A nanobody against a Herbaspirillum chemotaxis protein

Target, a Herbaspirillum chemotaxis protein or one domain of it: MNLADAITKHAGWKVKLRTAIRRKAPVDAASIAQDNCCELGQWLHGEGRISYGSKPEFEAVVECHKQFHVEAGKVAALINAGQFDEAEKSLGSDGAYNAASNAVCTEILHLRQAVG

Starting nanobody: QVQLVESGGGSVQAGGSLRLSCAASGSIFSTYLMGWYRQAPGKQRELVAAIENPRIIIYADFVKGRFTISRDNAKNTVYLQMNSLKPEDTAVYYCKATYISPSRRRRRYAYWGQGTQVTVSS

Co-folded model of the target and the binder:
């Protein structure tokens, strides 16, 4: 996996969650909340750590990615509980999901700059 | 079928505390999304807090750190610790269990308790 692919894969989460809201379809909140089940998470806990684990920018990506999955898990739980308006609020520009998502993108870009 | 029995409601003065409990029947409690909802007279039922596991806990904005949801899977019980209670918290509080079937067609099943009254006086 490369870091440009990581940003693209990360952006796909919002589409998945909005689709589930639109369809009122349950999702697997426990899996969504885990930071080691997506492609970026697997890379961060595997090859990425071997390659870049000594860099502070790498640890910053790990931490914000973990927090992002906490917020994604909360959106998933809201979807499963039928709280679609609150789920949509979190995905909105002022929502906690959106803030956590932006932090992941920011820290991936910092890591790209650090590794050249 | 899942049955939910709430307890711990009552009357308190503003600033006081109450602890609500919801005991659930059933052998797969640990798989449920457990939640507390409330309904004041003339208002719609609204989410207060929900918990699936320690990583997935949700509070409504109006809670502002005053309430804590927790669960004890060994006792099949979910709790709502309510501190710094305000008259605006006066409502019937309902426990809800949501089960999502594990199949690819994931179906949502919801079970509600009977409700317990919380009254907060000035």
């Amino acid at each position: 996996m490369n870091l440009a692919d990581a940003i693209t894969k990360h952006a796909g989460w919002k589409v998945k969650l909005r689709t589930a809201i639109r369809r009122k379809a349950p999702v697997d909140a426990a899996s969504i909340a885990q930071d080691n089940c997506c492609e970026l998470g697997q890379w961060l806990h595997g090859e990425g750590r071997i390659s870049y684990g000594s860099k502070p920018e790498f640890e910053a990506v790990v931490e914000c990615h973990k927090q992002f999955h906490v917020e994604a898990g909360k959106v998933a739980a809201l979807i499963n509980a039928g709280q679609f308006d609150e789920a949509e609020k979190s995905l909105g520009s002022d929502g906690a999901y959106n803030a956590a998502s932006n932090a992941v993108c920011t820290e991936i870009l910092h890591l790209r700059q650090a590794v050249g | 079928q899942v049955q939910l029995v709430e307890s711990g409601g009552g009357s308190v003065q503003a600033g006081g505390s109450l602890r609500l409990s919801c005991a659930a029947s059933g052998s797969i409690f640990s798989t449920y999304l457990m939640g507390w909802y409330r309904q004041a007279p003339g208002k719609q039922r609204e989410l207060v807090a929900a918990i699936e596991n320690p990583r997935i806990i949700i509070y409504a904005d109006f809670v502002k750190g005053r309430f804590t949801i927790s669960r004890d899977n060994a006792k099949n019980t979910v709790y709502l610790q309510m501190n710094s209670l305000k008259p605006e918290d006066t409502a019937v509080y309902y426990c809800k269990a949501t089960y999502i079937s594990p199949s690819r067609r994931r179906r949502r099943y919801a079970y509600w308790g009977q409700g317990t009254q919380v009254t907060v006086s000035s």

The site comprised a target loop (Pro26 to Asp28), the helical alanines just after it, and a helix face running from His69 to Ala81, with Gln83 beyond. The starting nanobody met it mainly through Leu33 in CDR1, Ile56 and Ile58 in CDR2, and Ile100, Arg106 and Arg108 in CDR3. Numbering is sequential and follows no antibody scheme.

All structures and binding effects came from calculation rather than experiment. Each mutant was compared with the baseline, the best design up to that point.

The first mutant changed isoleucine 100 to valine and serine 103 to glycine, and predicted affinity increased. The smaller Val100 still lay against target Pro26 and Asn80, while position 103 had no lasting contact either way. Binder Ile56 traded target Ala29 for Val70 and Lys74, perhaps outweighing the loss of Arg106's salt bridge to target Asp28. Both changes entered the baseline.

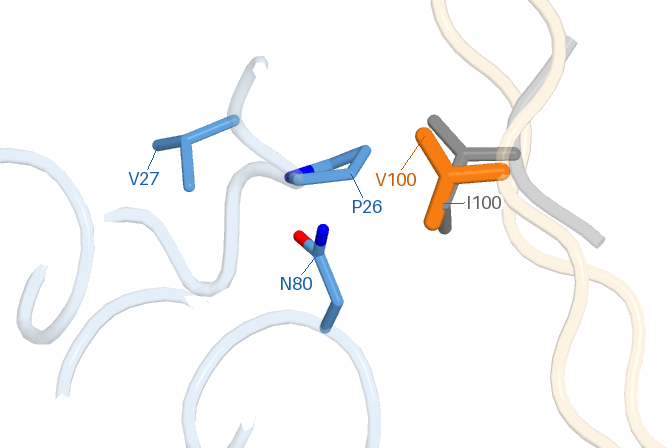
Isoleucine 100 to valine (old side chain gray, new orange), with target Pro26, Val27 and Asn80 in blue. In every panel, a dashed line is a polar contact in that particular model; only those that persist from model to model count as bonds in the text.

Changing isoleucine 56 to leucine and isoleucine 58 to lysine was strongly disfavored by the calculation. The isoleucines had covered target Ala33, Val70, Gly73, Lys74 and Leu78, and the mutant could not be placed reliably. A positive charge beside target Lys74 was one plausible cause.

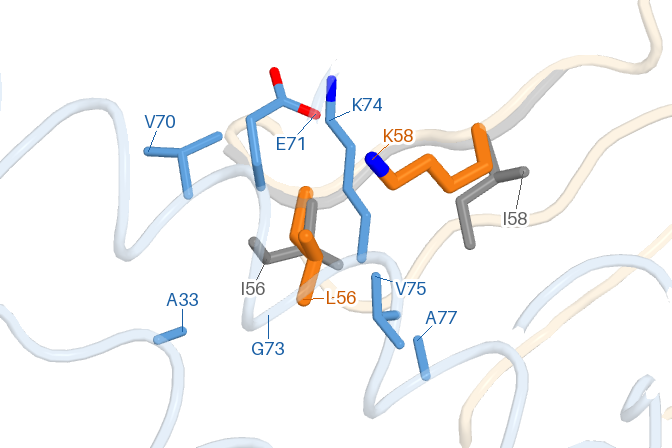
Isoleucine 56 to leucine and isoleucine 58 to lysine, overlaid on the earlier pose near target Val70, Gly73 and Lys74.

With glutamate 52 to threonine, isoleucine 58 to leucine and valine 100 to proline, predicted affinity decreased sharply. No dependable binding mode emerged. Proline may have bent CDR3 away from target Pro26 and Asn80, or leucine's different branching may have fitted target Lys74 and Leu78 poorly.

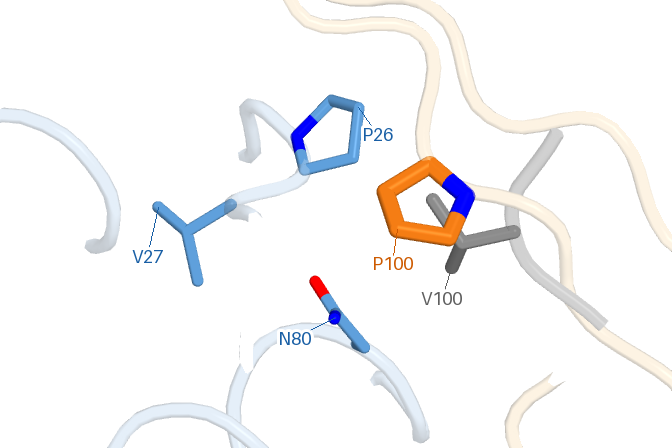
Valine 100 to proline, beside target Pro26, Val27 and Asn80.

The calculation strongly disfavored leucine 33 to tyrosine, isoleucine 58 to tryptophan and arginine 108 to glycine. The mutant's placement was uncertain. Glycine could not replace Arg108's hydrogen bonds to the backbone of target Lys24, Ile79 and Asn80, and the new rings may have crowded the helix.

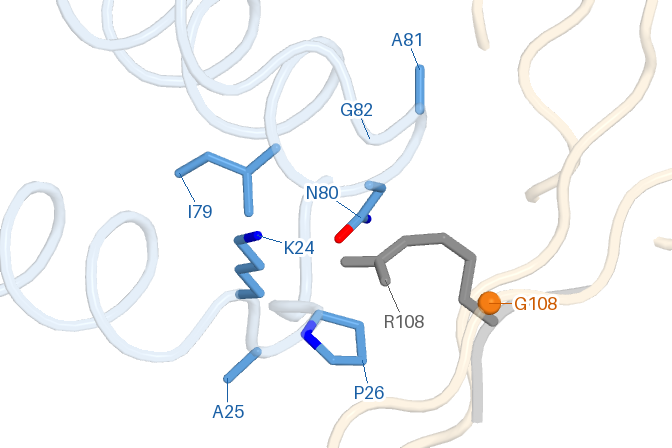
Arginine 108 to glycine, overlaid on the earlier pose near target Lys24, Pro26, Ile79 and Asn80.

Leucine 33 to methionine, arginine 55 to leucine and arginine 106 to lysine together decreased predicted affinity. Met33 kept leucine's contacts with target Ala77 and Ala81, and position 55 stayed peripheral. However, Lys106 reached only target Pro26, where arginine had also covered Val27 and Asp28, and Ile56 lost target Val70. This thinner packing may explain the decline.

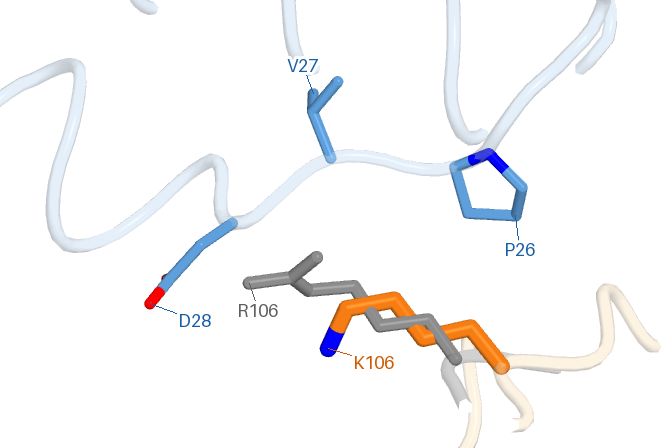
Arginine 106 to lysine, beside target Pro26, Val27 and Asp28.

Pairing leucine 33 to tryptophan with arginine 55 to histidine caused a large decrease in predicted affinity. The modelled complex was unreliable. Arg55 had only grazed the target, whereas Leu33 had rested on target Ala77 and Ala81, so tryptophan's bulk seemed the likelier problem.

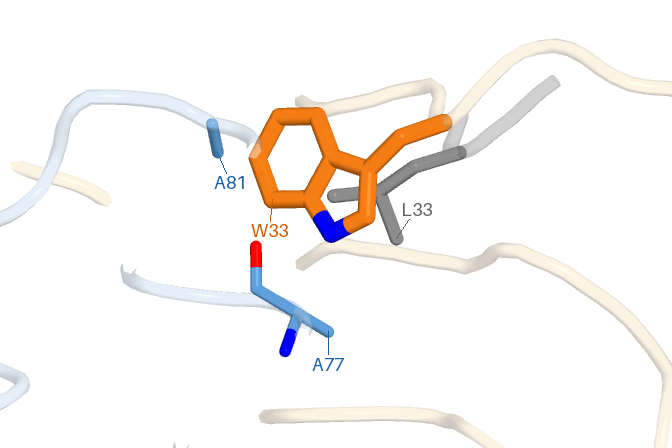
Leucine 33 to tryptophan, beside target Ala77 and Ala81.

A CDR2 mutant with glutamate 52 to tryptophan, isoleucine 56 to serine and isoleucine 57 to aspartate was heavily disfavored by the calculation. Trp52 covered target Ala29, Ala30 and Ala33, and Asp57's backbone hydrogen-bonded to target Lys74. These gains apparently could not offset small, polar Ser56 giving up the packing on target Ala33, Val70, Gly73 and Lys74.

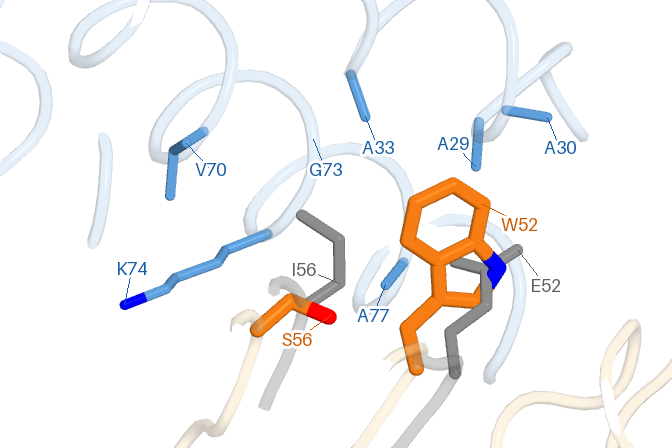
Glutamate 52 to tryptophan and isoleucine 56 to serine, near target Ala29, Ala33, Val70 and Lys74.

Changing glutamate 52 to leucine, arginine 55 to glutamine and isoleucine 58 to valine increased predicted affinity. Leu52 settled onto target Ala29, a nonpolar surface that glutamate had only skimmed and probably suited less. Val58 retained target Lys74 and Leu78, while Gln55 removed a positive charge near that lysine. Framework Tyr37 also gained a hydrogen bond to the backbone of target Ala81. This mutant became the baseline.

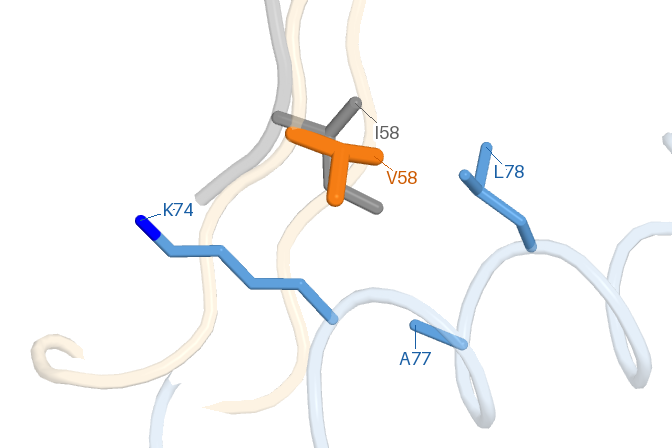
Isoleucine 58 to valine, beside target Lys74, Ala77 and Leu78.

When leucine 52 to glutamate was combined with arginine 108 to lysine, predicted affinity decreased steeply. The reversion loosened the contact with target Ala29. Lys108 preserved both the packing on target Pro26 and the hydrogen bond to the Asn80 backbone, so the contacts did not fully explain so large a drop.

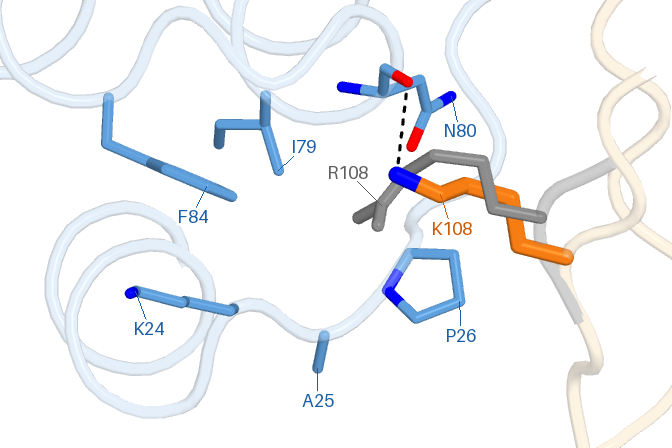
Arginine 108 to lysine, near target Lys24, Pro26 and Asn80.

Leucine 33 to phenylalanine, arginine 106 to lysine and arginine 107 to tyrosine were strongly disfavored by the calculation as a set. Lys106 kept arginine's contacts, but Phe33 lost target Asn80. Tyr37's hydrogen bond to target Ala81 also disappeared, as did the packing of Leu47 on target Gln83 and Leu52 on target Ala29. The ring may have disturbed its neighbors.

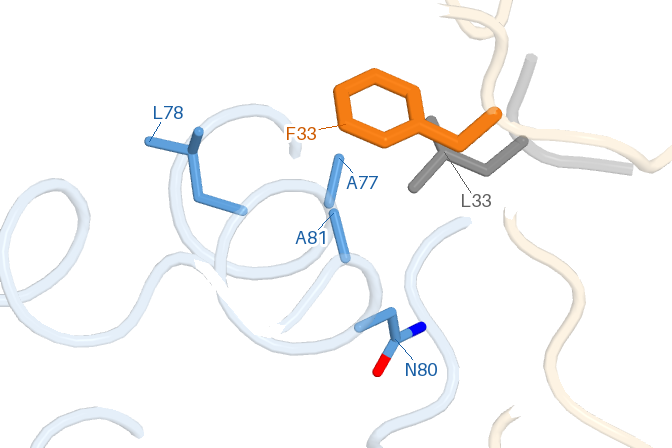
Leucine 33 to phenylalanine, beside target Ala77, Asn80 and Ala81.

Introducing leucine 52 to phenylalanine, arginine 106 to tyrosine and arginine 108 to tyrosine greatly decreased predicted affinity. Each aromatic residue made fewer contacts than its predecessor: Phe52 lost target Ala29, and Tyr106 lost target Val27. Tyr108 stayed on target Pro26 but lacked the hydrogen bond to Asn80, suggesting that rigid rings fitted these positions poorly.

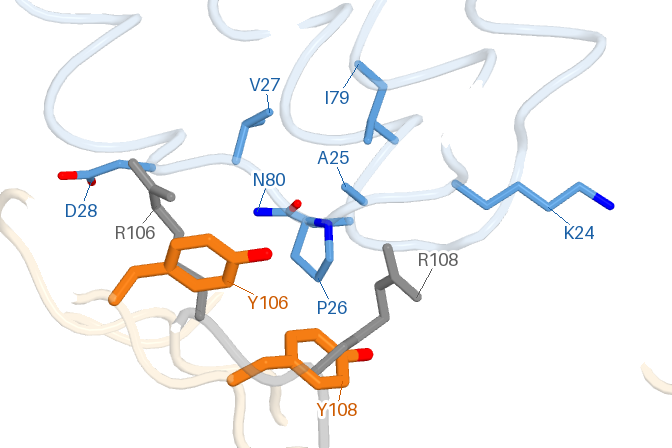
Arginines 106 and 108 to tyrosine, near target Pro26, Val27 and Asn80.

For valine 58 to arginine, threonine 98 to valine and arginine 107 to lysine, the predicted decrease in affinity was large. No trustworthy pose was found. Thr98 and Arg107 had been marginal contacts, so suspicion fell on the long, charged Arg58, which replaced a compact residue against target Lys74 and Leu78.

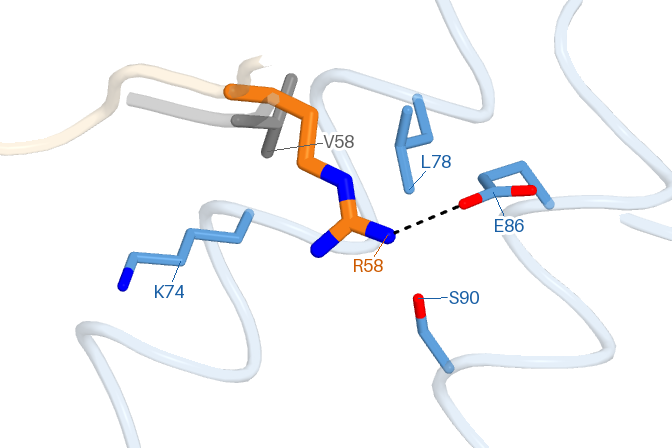
Valine 58 to arginine, near target Lys74, Leu78 and Glu86.

The mutant carrying isoleucine 56 to glycine, threonine 98 to phenylalanine and valine 100 to methionine was strongly disfavored by the calculation. The nanobody shifted, with Phe98 meeting target Pro26 and Asn80, and Met100 meeting target Pro26 and Val27. Gly56 merely brushed target Lys74, and vacating isoleucine's patch probably cost more than CDR3 gained.

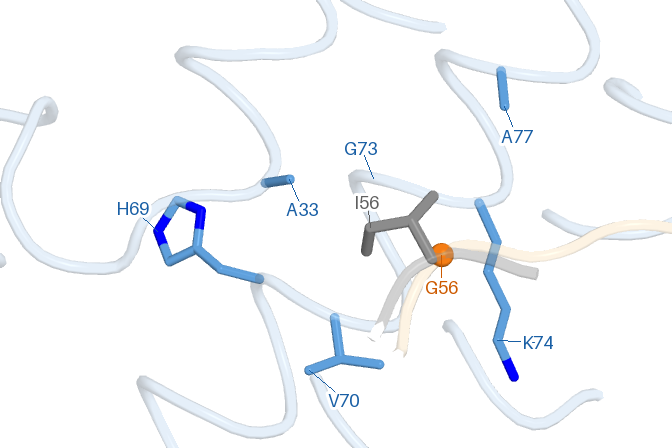
Isoleucine 56 to glycine, near target Ala33, Val70, Gly73 and Lys74.

The calculation favored threonine 31 to glycine, proline 102 to serine and alanine 110 to aspartate. None of the old residues had steadily touched the target. Gly31 and Ser102 now just reached target Ala30 and Asp28, respectively, so the benefit was probably indirect, perhaps through loop flexibility. Leu47 gained target Ala81, Gln55 gained target Val70, and Val100 exchanged target Asn80 for Val27, although Leu33 lost target Ala81 and Asp61 its salt bridge to target Lys89. All three changes joined the baseline.

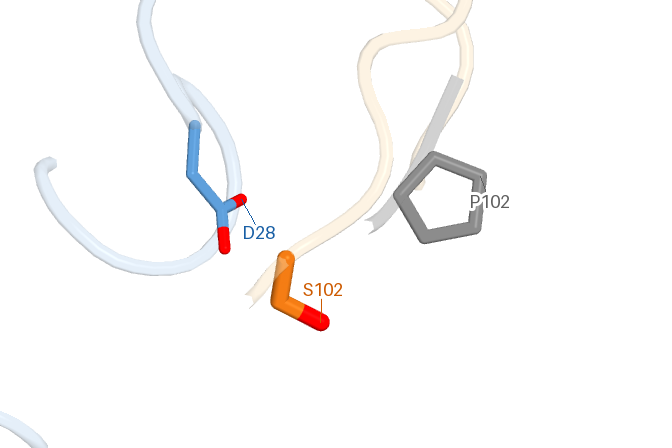
Proline 102 to serine, beside target Asp28.

After leucine 33 to asparagine, isoleucine 56 to methionine and lysine 96 to glutamate, predicted affinity decreased markedly. The mutant had no well-defined placement. Polar asparagine may have been a poor partner for target Ala77, and flexible methionine may not have reproduced isoleucine's fit around target Gly73.

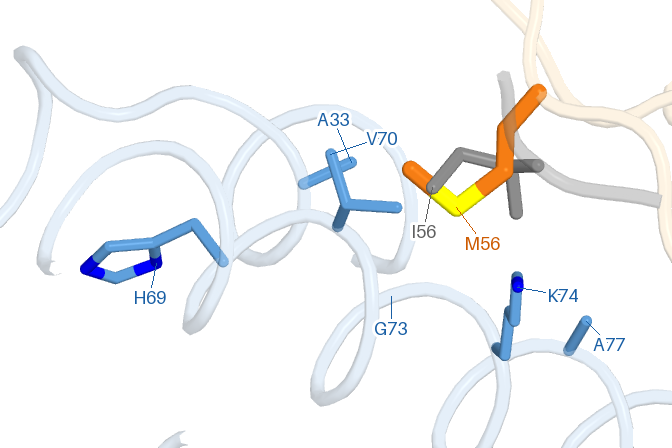
Isoleucine 56 to methionine, near target Ala33, Val70, Gly73 and Lys74.

Arginine 105 to asparagine with arginine 106 to leucine left predicted affinity essentially unchanged. Position 105 made no stable contact, and Leu106 lay against target Val27 as arginine had, suggesting that charge was dispensable there. The baseline was retained.

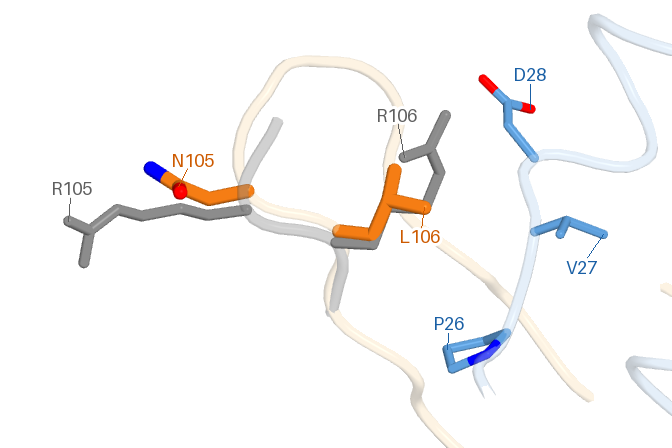
Arginine 105 to asparagine and arginine 106 to leucine, near target Pro26, Val27 and Asp28.

The best design carried Gly31, Leu52, Gln55, Val58, Val100, Ser102, Gly103 and Asp110. The calculation strongly favored it over the start and modelled its interface with confidence.

Final nanobody: QVQLVESGGGSVQAGGSLRLSCAASGSIFSGYLMGWYRQAPGKQRELVAAILNPQIIVYADFVKGRFTISRDNAKNTVYLQMNSLKPEDTAVYYCKATYVSSGRRRRRYDYWGQGTQVTVSS

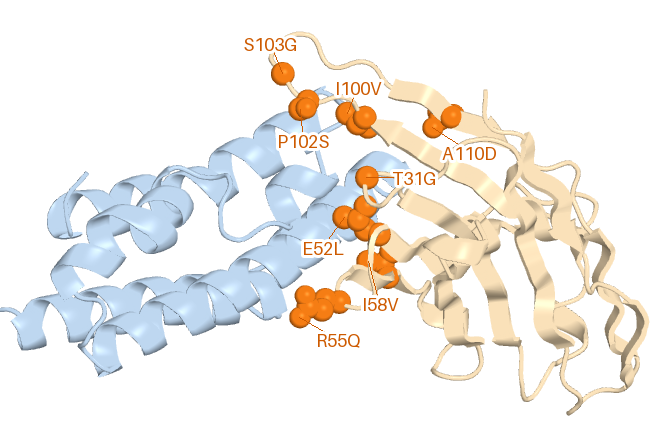
The final complex, with the target pale blue, the nanobody pale orange and side chains that differ from the start as orange spheres.

Overall, the predictions favored compact aliphatic side chains against this target's alanine-rich helices. Ile56 spanned target Ala33, Val70, Gly73 and Lys74, with Val58 on target Lys74 and Leu78, Leu52 on target Ala29, and Leu33 on target Ala77 and Asn80. Val100 covered target Pro26 and Val27, and either arginine or leucine served beside it at 106. Arg108 and Tyr37 supplied hydrogen bonds to the target backbone at Asn80 and Ala81, whereas two salt bridges were lost in favored mutants.

The calculations argued against aromatic residues at binder positions 33 and 52, bulk or positive charge at 58, and replacing Ile56 or Arg108. Because every mutant combined changes, these preferences for single positions remained inferences.